Nanobody design against a FimD/PapC C-terminal domain-containing protein

The target is a FimD/PapC C-terminal domain-containing protein from Gammaproteobacteria.

Target sequence: QKFDLFNKAIGYAKLDTRKGYQIIGVIRLADGSHPPLGISVKDETSHKELGLVADGGFVYLNGIQDDNKLALRWGDKSCFIQPPNSSNLTTGTAILPCISQN

Starting nanobody, numbered sequentially rather than by an antibody scheme: QVQLQESGGGLVQAGGSLRLSCAKSGRTYSINAMGWFRQAPGKEREFVAAIIWSNGRTNYADSVKGRFTILRDKGMNTAYLQMNSLEPEDTAVYYCAAFVWDDDAEKQRIFWGQGTQVTVSS

Co-folded model of the target and the binder:
């Protein structure tokens, strides 16, 4: 029916969009260093960029959902971040460990 | 082009207070967050405080928590850093940063101020 055509177009845009939560933190690798300036932080599943690495490993990330796994890649290196749960966003400096996979 | 104008720096005795401000002007972007970073001589620029523009949620470096407060005025596109109980170790150039969303490029952009010196004498 005609209504179904309009609903598919409008519904597709609405159904595919979900607002996540925001994280401010500092990314650290196992050796205490941080990723290079300008590296993208992406959701591993959707590949959507959720933020960029700033000086000293600082990030503002938007659109995080619980159970996201975040990926950073530069050169031949990569590491992954498990973001803090949405219930933990009201406290302290968020150190975001970025763990290399074997 | 985006302009970030910091002000409020200066020389202060240990235990004193200063208030920094940073006004964003120029091209209109959606502000995601604003924050303050600092750099002492010979050190890397480090995070101090940030505020999420939409909901006012804040985050602080452990070294300043309880002493510094970040505030925002959304109408003036201005962030403030109230610095209390200053210590000589707080001496640094303080930089304002604006984390914005560029709709045309569909990406985050980061703009930096030129910095303002804060010197805390013993």

All structures and effects on binding described here are computed predictions, not laboratory measurements.

Step 1 makes the replacement I52A in the binder's CDR2, where the isoleucine rests against target Q22, I24 and Y60. The variant is expected to be a weaker binder than the start, which remains the working design. It has no reliable placement on the target, perhaps because alanine is too short to fill the space among those residues.

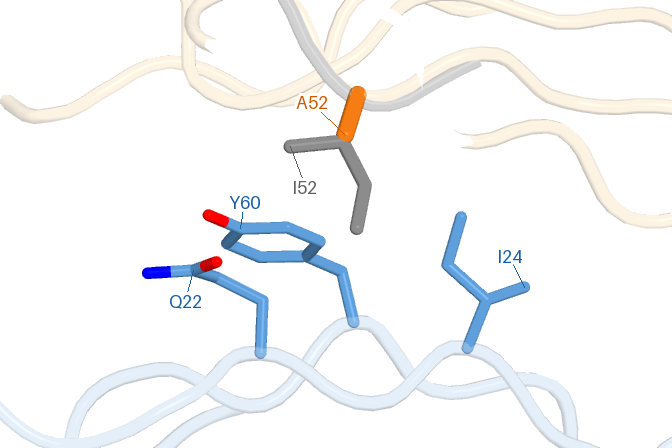
I52A laid onto the earlier design's pose, with the old side chain gray, the new one orange, and target Q22, I24 and Y60 blue. In every panel, a dashed line is a polar contact in that particular model; a bond that most other predictions lack is treated as absent in the text.

Step 2 tries I52Q at the same contact with target Q22, I24 and Y60. A weaker binder is again expected, and isoleucine stays. The pose is uncertain, but a polar amide is plausibly a poor substitute for hydrocarbon against target I24 and Y60.

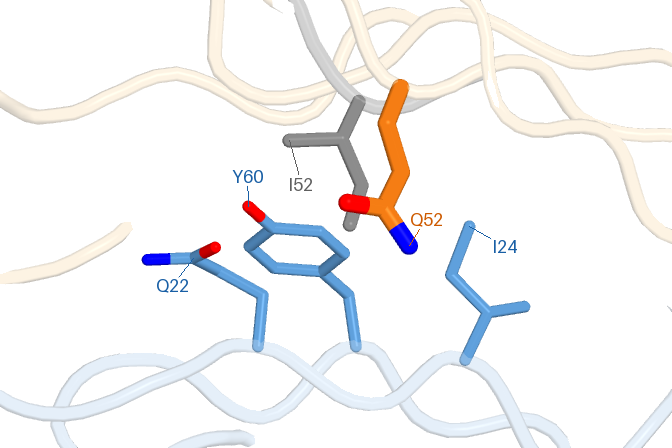
I52Q with target Q22, I24 and Y60.

Step 3, F99Y, adds a hydroxyl to a CDR3 ring that lies against target A54, F58 and Y60. This is expected to be a much weaker binder and is dropped. No dependable pose emerges, so there are no new contacts to explain the loss.

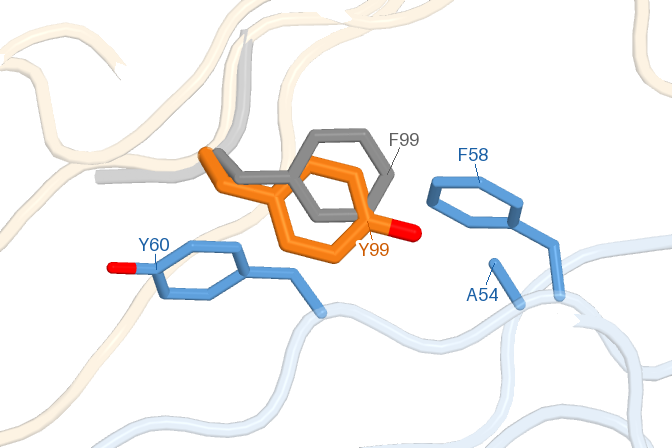
F99Y laid onto the earlier design's pose, beside target A54, F58 and Y60.

Step 4 combines I51Q/I52R in CDR2. Binder I51 only grazes target I24, while I52 meets target Q22, I24 and Y60. The prediction is a much weaker binder, leaving the working design unchanged. The complex cannot be modelled with confidence. Trading two hydrophobic side chains for a polar and a charged one may disrupt packing, though their effects cannot be separated.

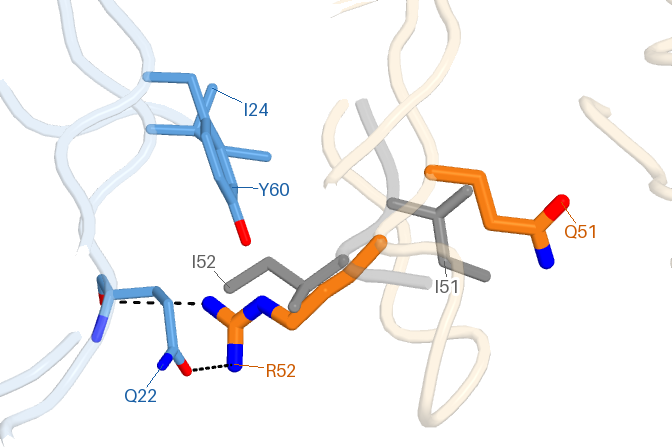
I51Q/I52R with target Q22, I24 and Y60.

Step 5 makes Q108M in CDR3, where glutamine lightly brushes target G51, L52 and Y60. The result is expected to be a much stronger binder and becomes the working design. M108 settles against all three residues, and its backbone hydrogen-bonds to target E49. A flexible, nonpolar side chain probably suits this patch better than an amide.

Elsewhere, binder N32 gains a hydrogen bond to target N62, binder R45 a salt bridge to target D55, and binder F37 contact with target A54. Binder E44 and F47 lose their packing against target H34 and I24, respectively.

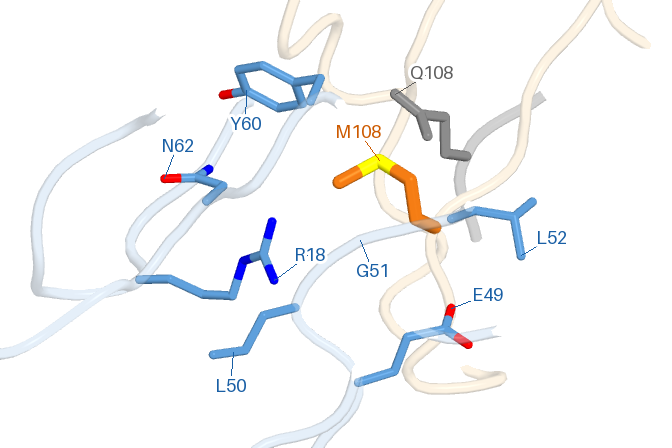
Q108M with target E49, G51, L52 and Y60.

Step 6 applies F99Y with M108 in place; the phenylalanine now contacts target F58 and Y60. The variant is expected to bind about as well as the working design, and F99 is kept. The tyrosine preserves both aromatic contacts, reaches target L52 and hydrogen-bonds to its backbone. That bond may only repay the cost of taking the hydroxyl out of water. The contrast with step 3 suggests that tolerance depends on the surrounding interface.

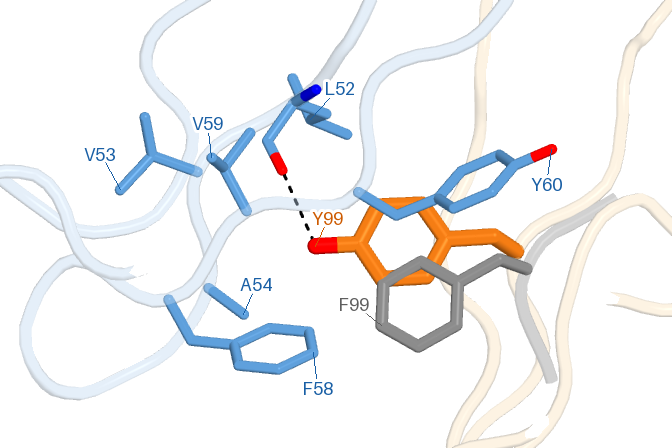
F99Y with target L52, A54, F58 and Y60.

Step 7 introduces I52F, where the isoleucine currently sits against target Q22 and I24. A much weaker binder is expected, and the replacement is discarded. The variant finds no convincing position on the target; a rigid ring may be the wrong shape for this site.

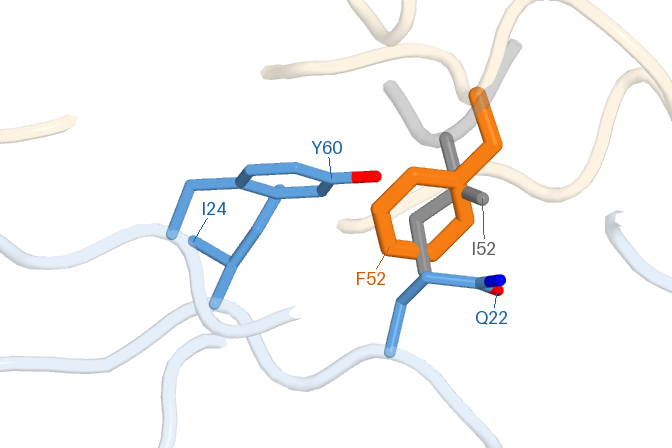
I52F with target Q22, I24 and Y60.

Step 8 tries I52Q in the M108 background, altering the same contact with target Q22 and I24. It is expected to be a much weaker binder, so I52 remains. With the pose again unresolved, a need for nonpolar packing here is only an inference.

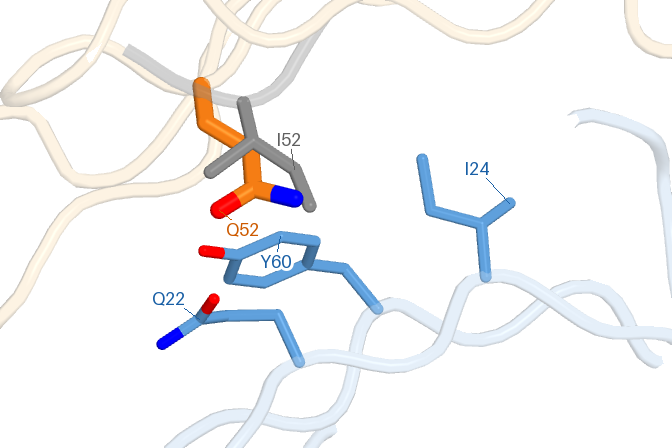
I52Q beside target Q22, I24 and Y60.

Step 9 makes N59I in CDR2. The asparagine leans on target I24 and hydrogen-bonds to the backbone of target T90, T91 and G92. The variant is expected to be a weaker binder and is set aside. Isoleucine contacts target I24 and G92, but its side chain cannot form hydrogen bonds, and in this design its packing apparently does not compensate.

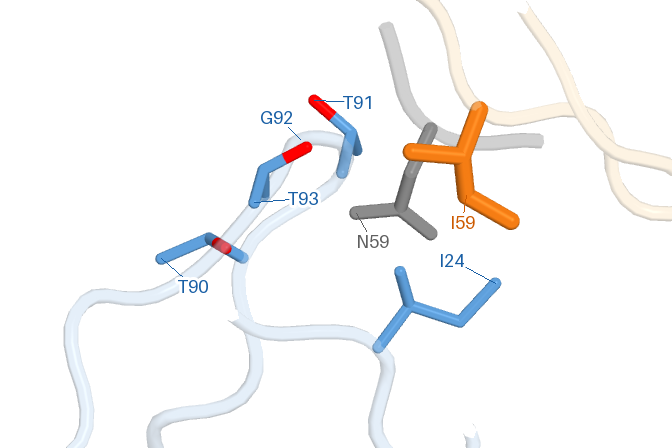
N59I with target I24 and T90 through T93.

Step 10 places N32D in CDR1, where the asparagine touches target Y60 and hydrogen-bonds to target N62. The prediction is a stronger binder, and D32 joins M108 in the working design. Aspartate keeps both contacts and adds a salt bridge to target R18, which seems to outweigh repulsion from nearby target D16. Binder E44 also gains a hydrogen bond to the backbone of target G56.

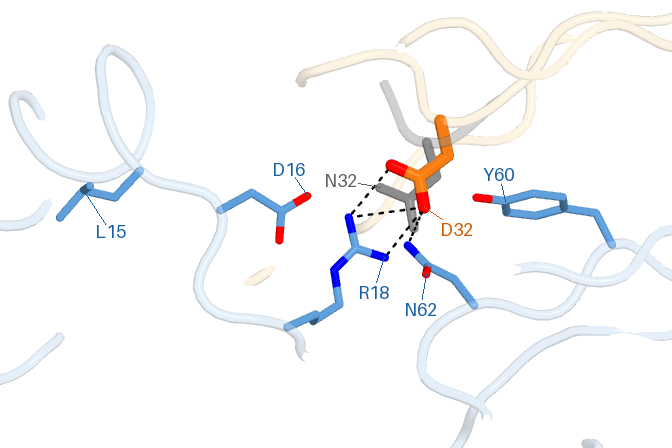
N32D with target D16, R18, Y60 and N62.

Step 11 pairs D104I/K107S in CDR3. Binder D104 has no consistent partner, while K107 lies against target E49 and forms a salt bridge with it. Predicted binding is essentially unchanged, and neither replacement is adopted. I104 just reaches target K14, and S107 only skims target E49. The salt bridge may be worth little, or the two changes may offset each other.

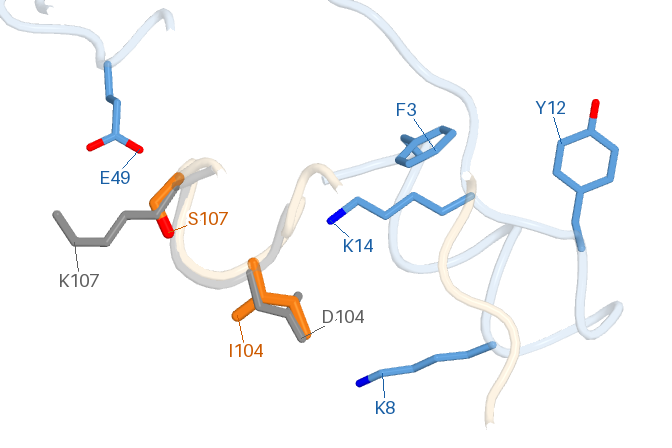
D104I/K107S with target Y12, K14 and E49.

Step 12 tries N59V. The asparagine now contacts target I24 and hydrogen-bonds to the backbone of target G92. A comparable binder is expected, and N59 stays. Valine fits against target I24, G92 and T93, while binder E44 loses its hydrogen bonds to target H34 and G56, and binder A50 loses contact with target F58. Valine may fit this loop better than isoleucine, although the two were tried in different backgrounds.

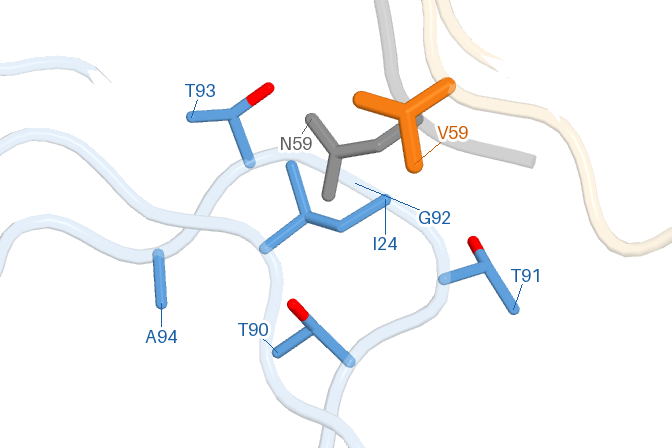
N59V with target I24, G92 and T93.

Step 13 revisits I52F with D32 present and the isoleucine touching target Q22, I24 and Y60. The variant is expected to be a much weaker binder and is not kept. The ring reaches the same residues, and binder N59 gains a hydrogen bond to the backbone of target T91. However, binder F37 loses contact with target D55, binder A50 with target F58, and the binder's own Y60 loses its backbone hydrogen bond to target T93. The extra bulk probably shifts how the nanobody sits.

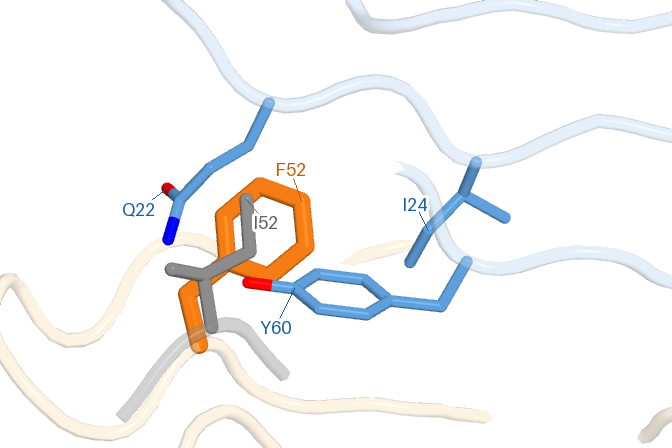
I52F beside target Q22, I24 and Y60.

Step 14, E106Q, removes the charge from a CDR3 residue in marginal contact with target E49. The result is expected to be neither a stronger nor a weaker binder, so E106 is retained. Glutamine makes the same faint contact, probably too peripheral for the charge to matter.

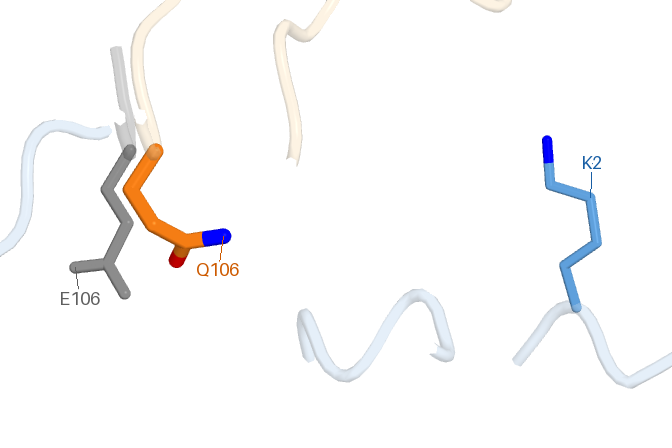
E106Q with target K2.

Step 15 combines A33L/D103E. In CDR1, A33 touches target Y60; in CDR3, D103 has no lasting target contact. This pair is expected to give a stronger binder, and both replacements enter the working design. Leucine spans target I24 and Y60, and glutamate reaches target K14. The added reach apparently outweighs the loss of hydrogen bonds from binder D32 and E44 to target N62 and G56, and of binder A50's contact with target F58. This step alone cannot assign the credit.

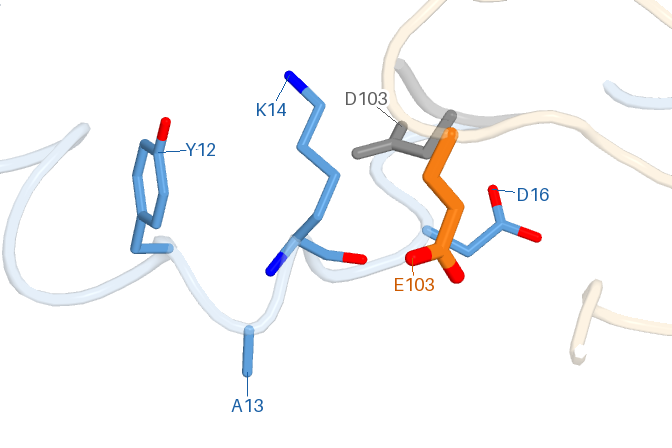
D103E with target Y12, A13, K14 and D16.

Step 16 makes L33I/D104E. Binder L33 lies across target I24 and Y60, and D104 only grazes target K14. A weaker binder is expected, and the working design stands. I33 contacts target F58 and Y60 but no longer I24, while E104 stays at the fringe of target K14. Losing the contact with target I24 is a plausible cause, though neither replacement is tried alone.

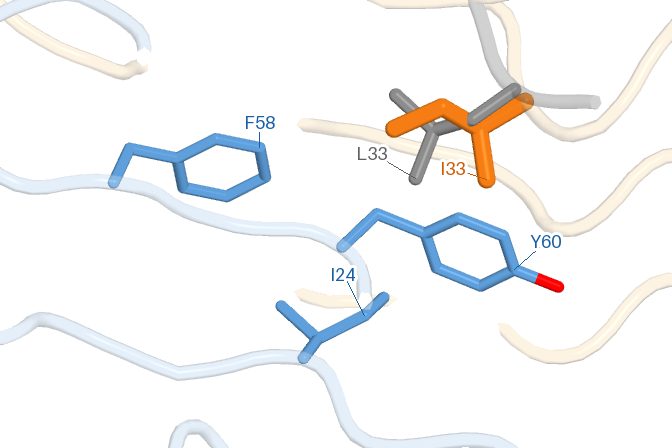
L33I with target I24, F58 and Y60.

Step 17 applies E103D, shortening the side chain that rests on target K14. The variant is expected to be a similar binder, and E103 is kept. Aspartate scarcely reaches target K14, so that contact seems dispensable, which points to A33L as the main source of the gain in step 15.

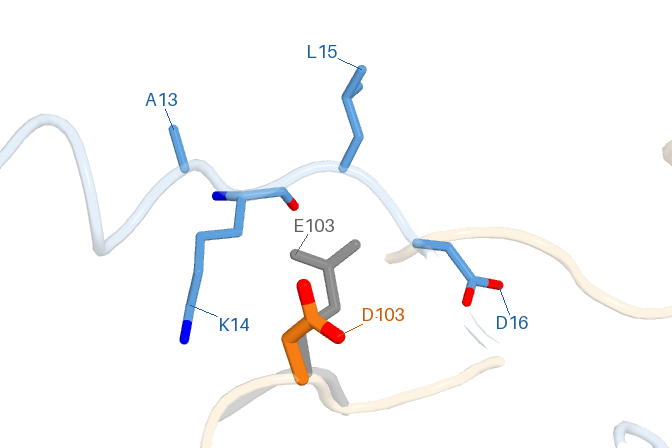
E103D with target A13, K14, L15 and D16.

The best design overall carries N32D/A33L/D103E/Q108M. It is expected to be a much stronger binder than the start, and its interface is predicted with confidence.

Final sequence: QVQLQESGGGLVQAGGSLRLSCAKSGRTYSIDLMGWFRQAPGKEREFVAAIIWSNGRTNYADSVKGRFTILRDKGMNTAYLQMNSLEPEDTAVYYCAAFVWDEDAEKMRIFWGQGTQVTVSS

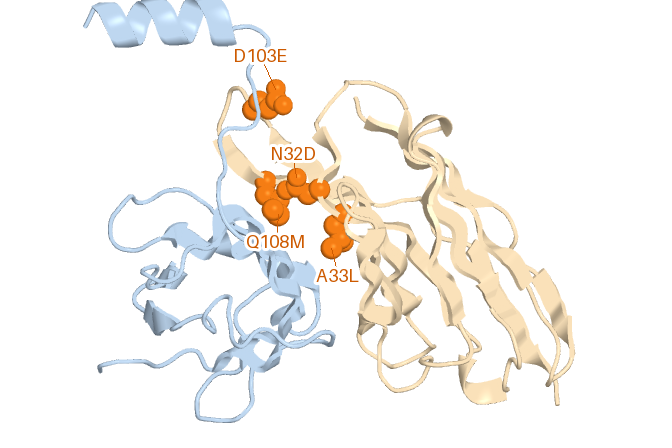
The final complex, with the target pale blue, the binder pale orange, and side chains that differ from the start as orange spheres.

The predictions favor closely fitted nonpolar side chains over the target strands bearing I24, L52, F58 and Y60. On the binder, that means methionine at 108, the largest gain, along with leucine at 33 and isoleucine at 52. An aromatic ring at binder position 99 covers target F58 and Y60, with framework F37 and F47 also meeting target F58. Around this patch, aspartate at binder position 32 is favored beside target R18, and binder R45, never varied, pairs with target D55.

The predictions argue against alanine, glutamine or phenylalanine at binder position 52, and against the pairs I51Q/I52R and L33I/D104E. Position 59 accepts asparagine or valine, while isoleucine fares worse, and tyrosine at 99 is tolerated only in the design carrying M108. The replacements tried at binder positions 103, 104, 106 and 107 show no clear benefit of their own, so the fit against the target's hydrophobic strands appears to matter most.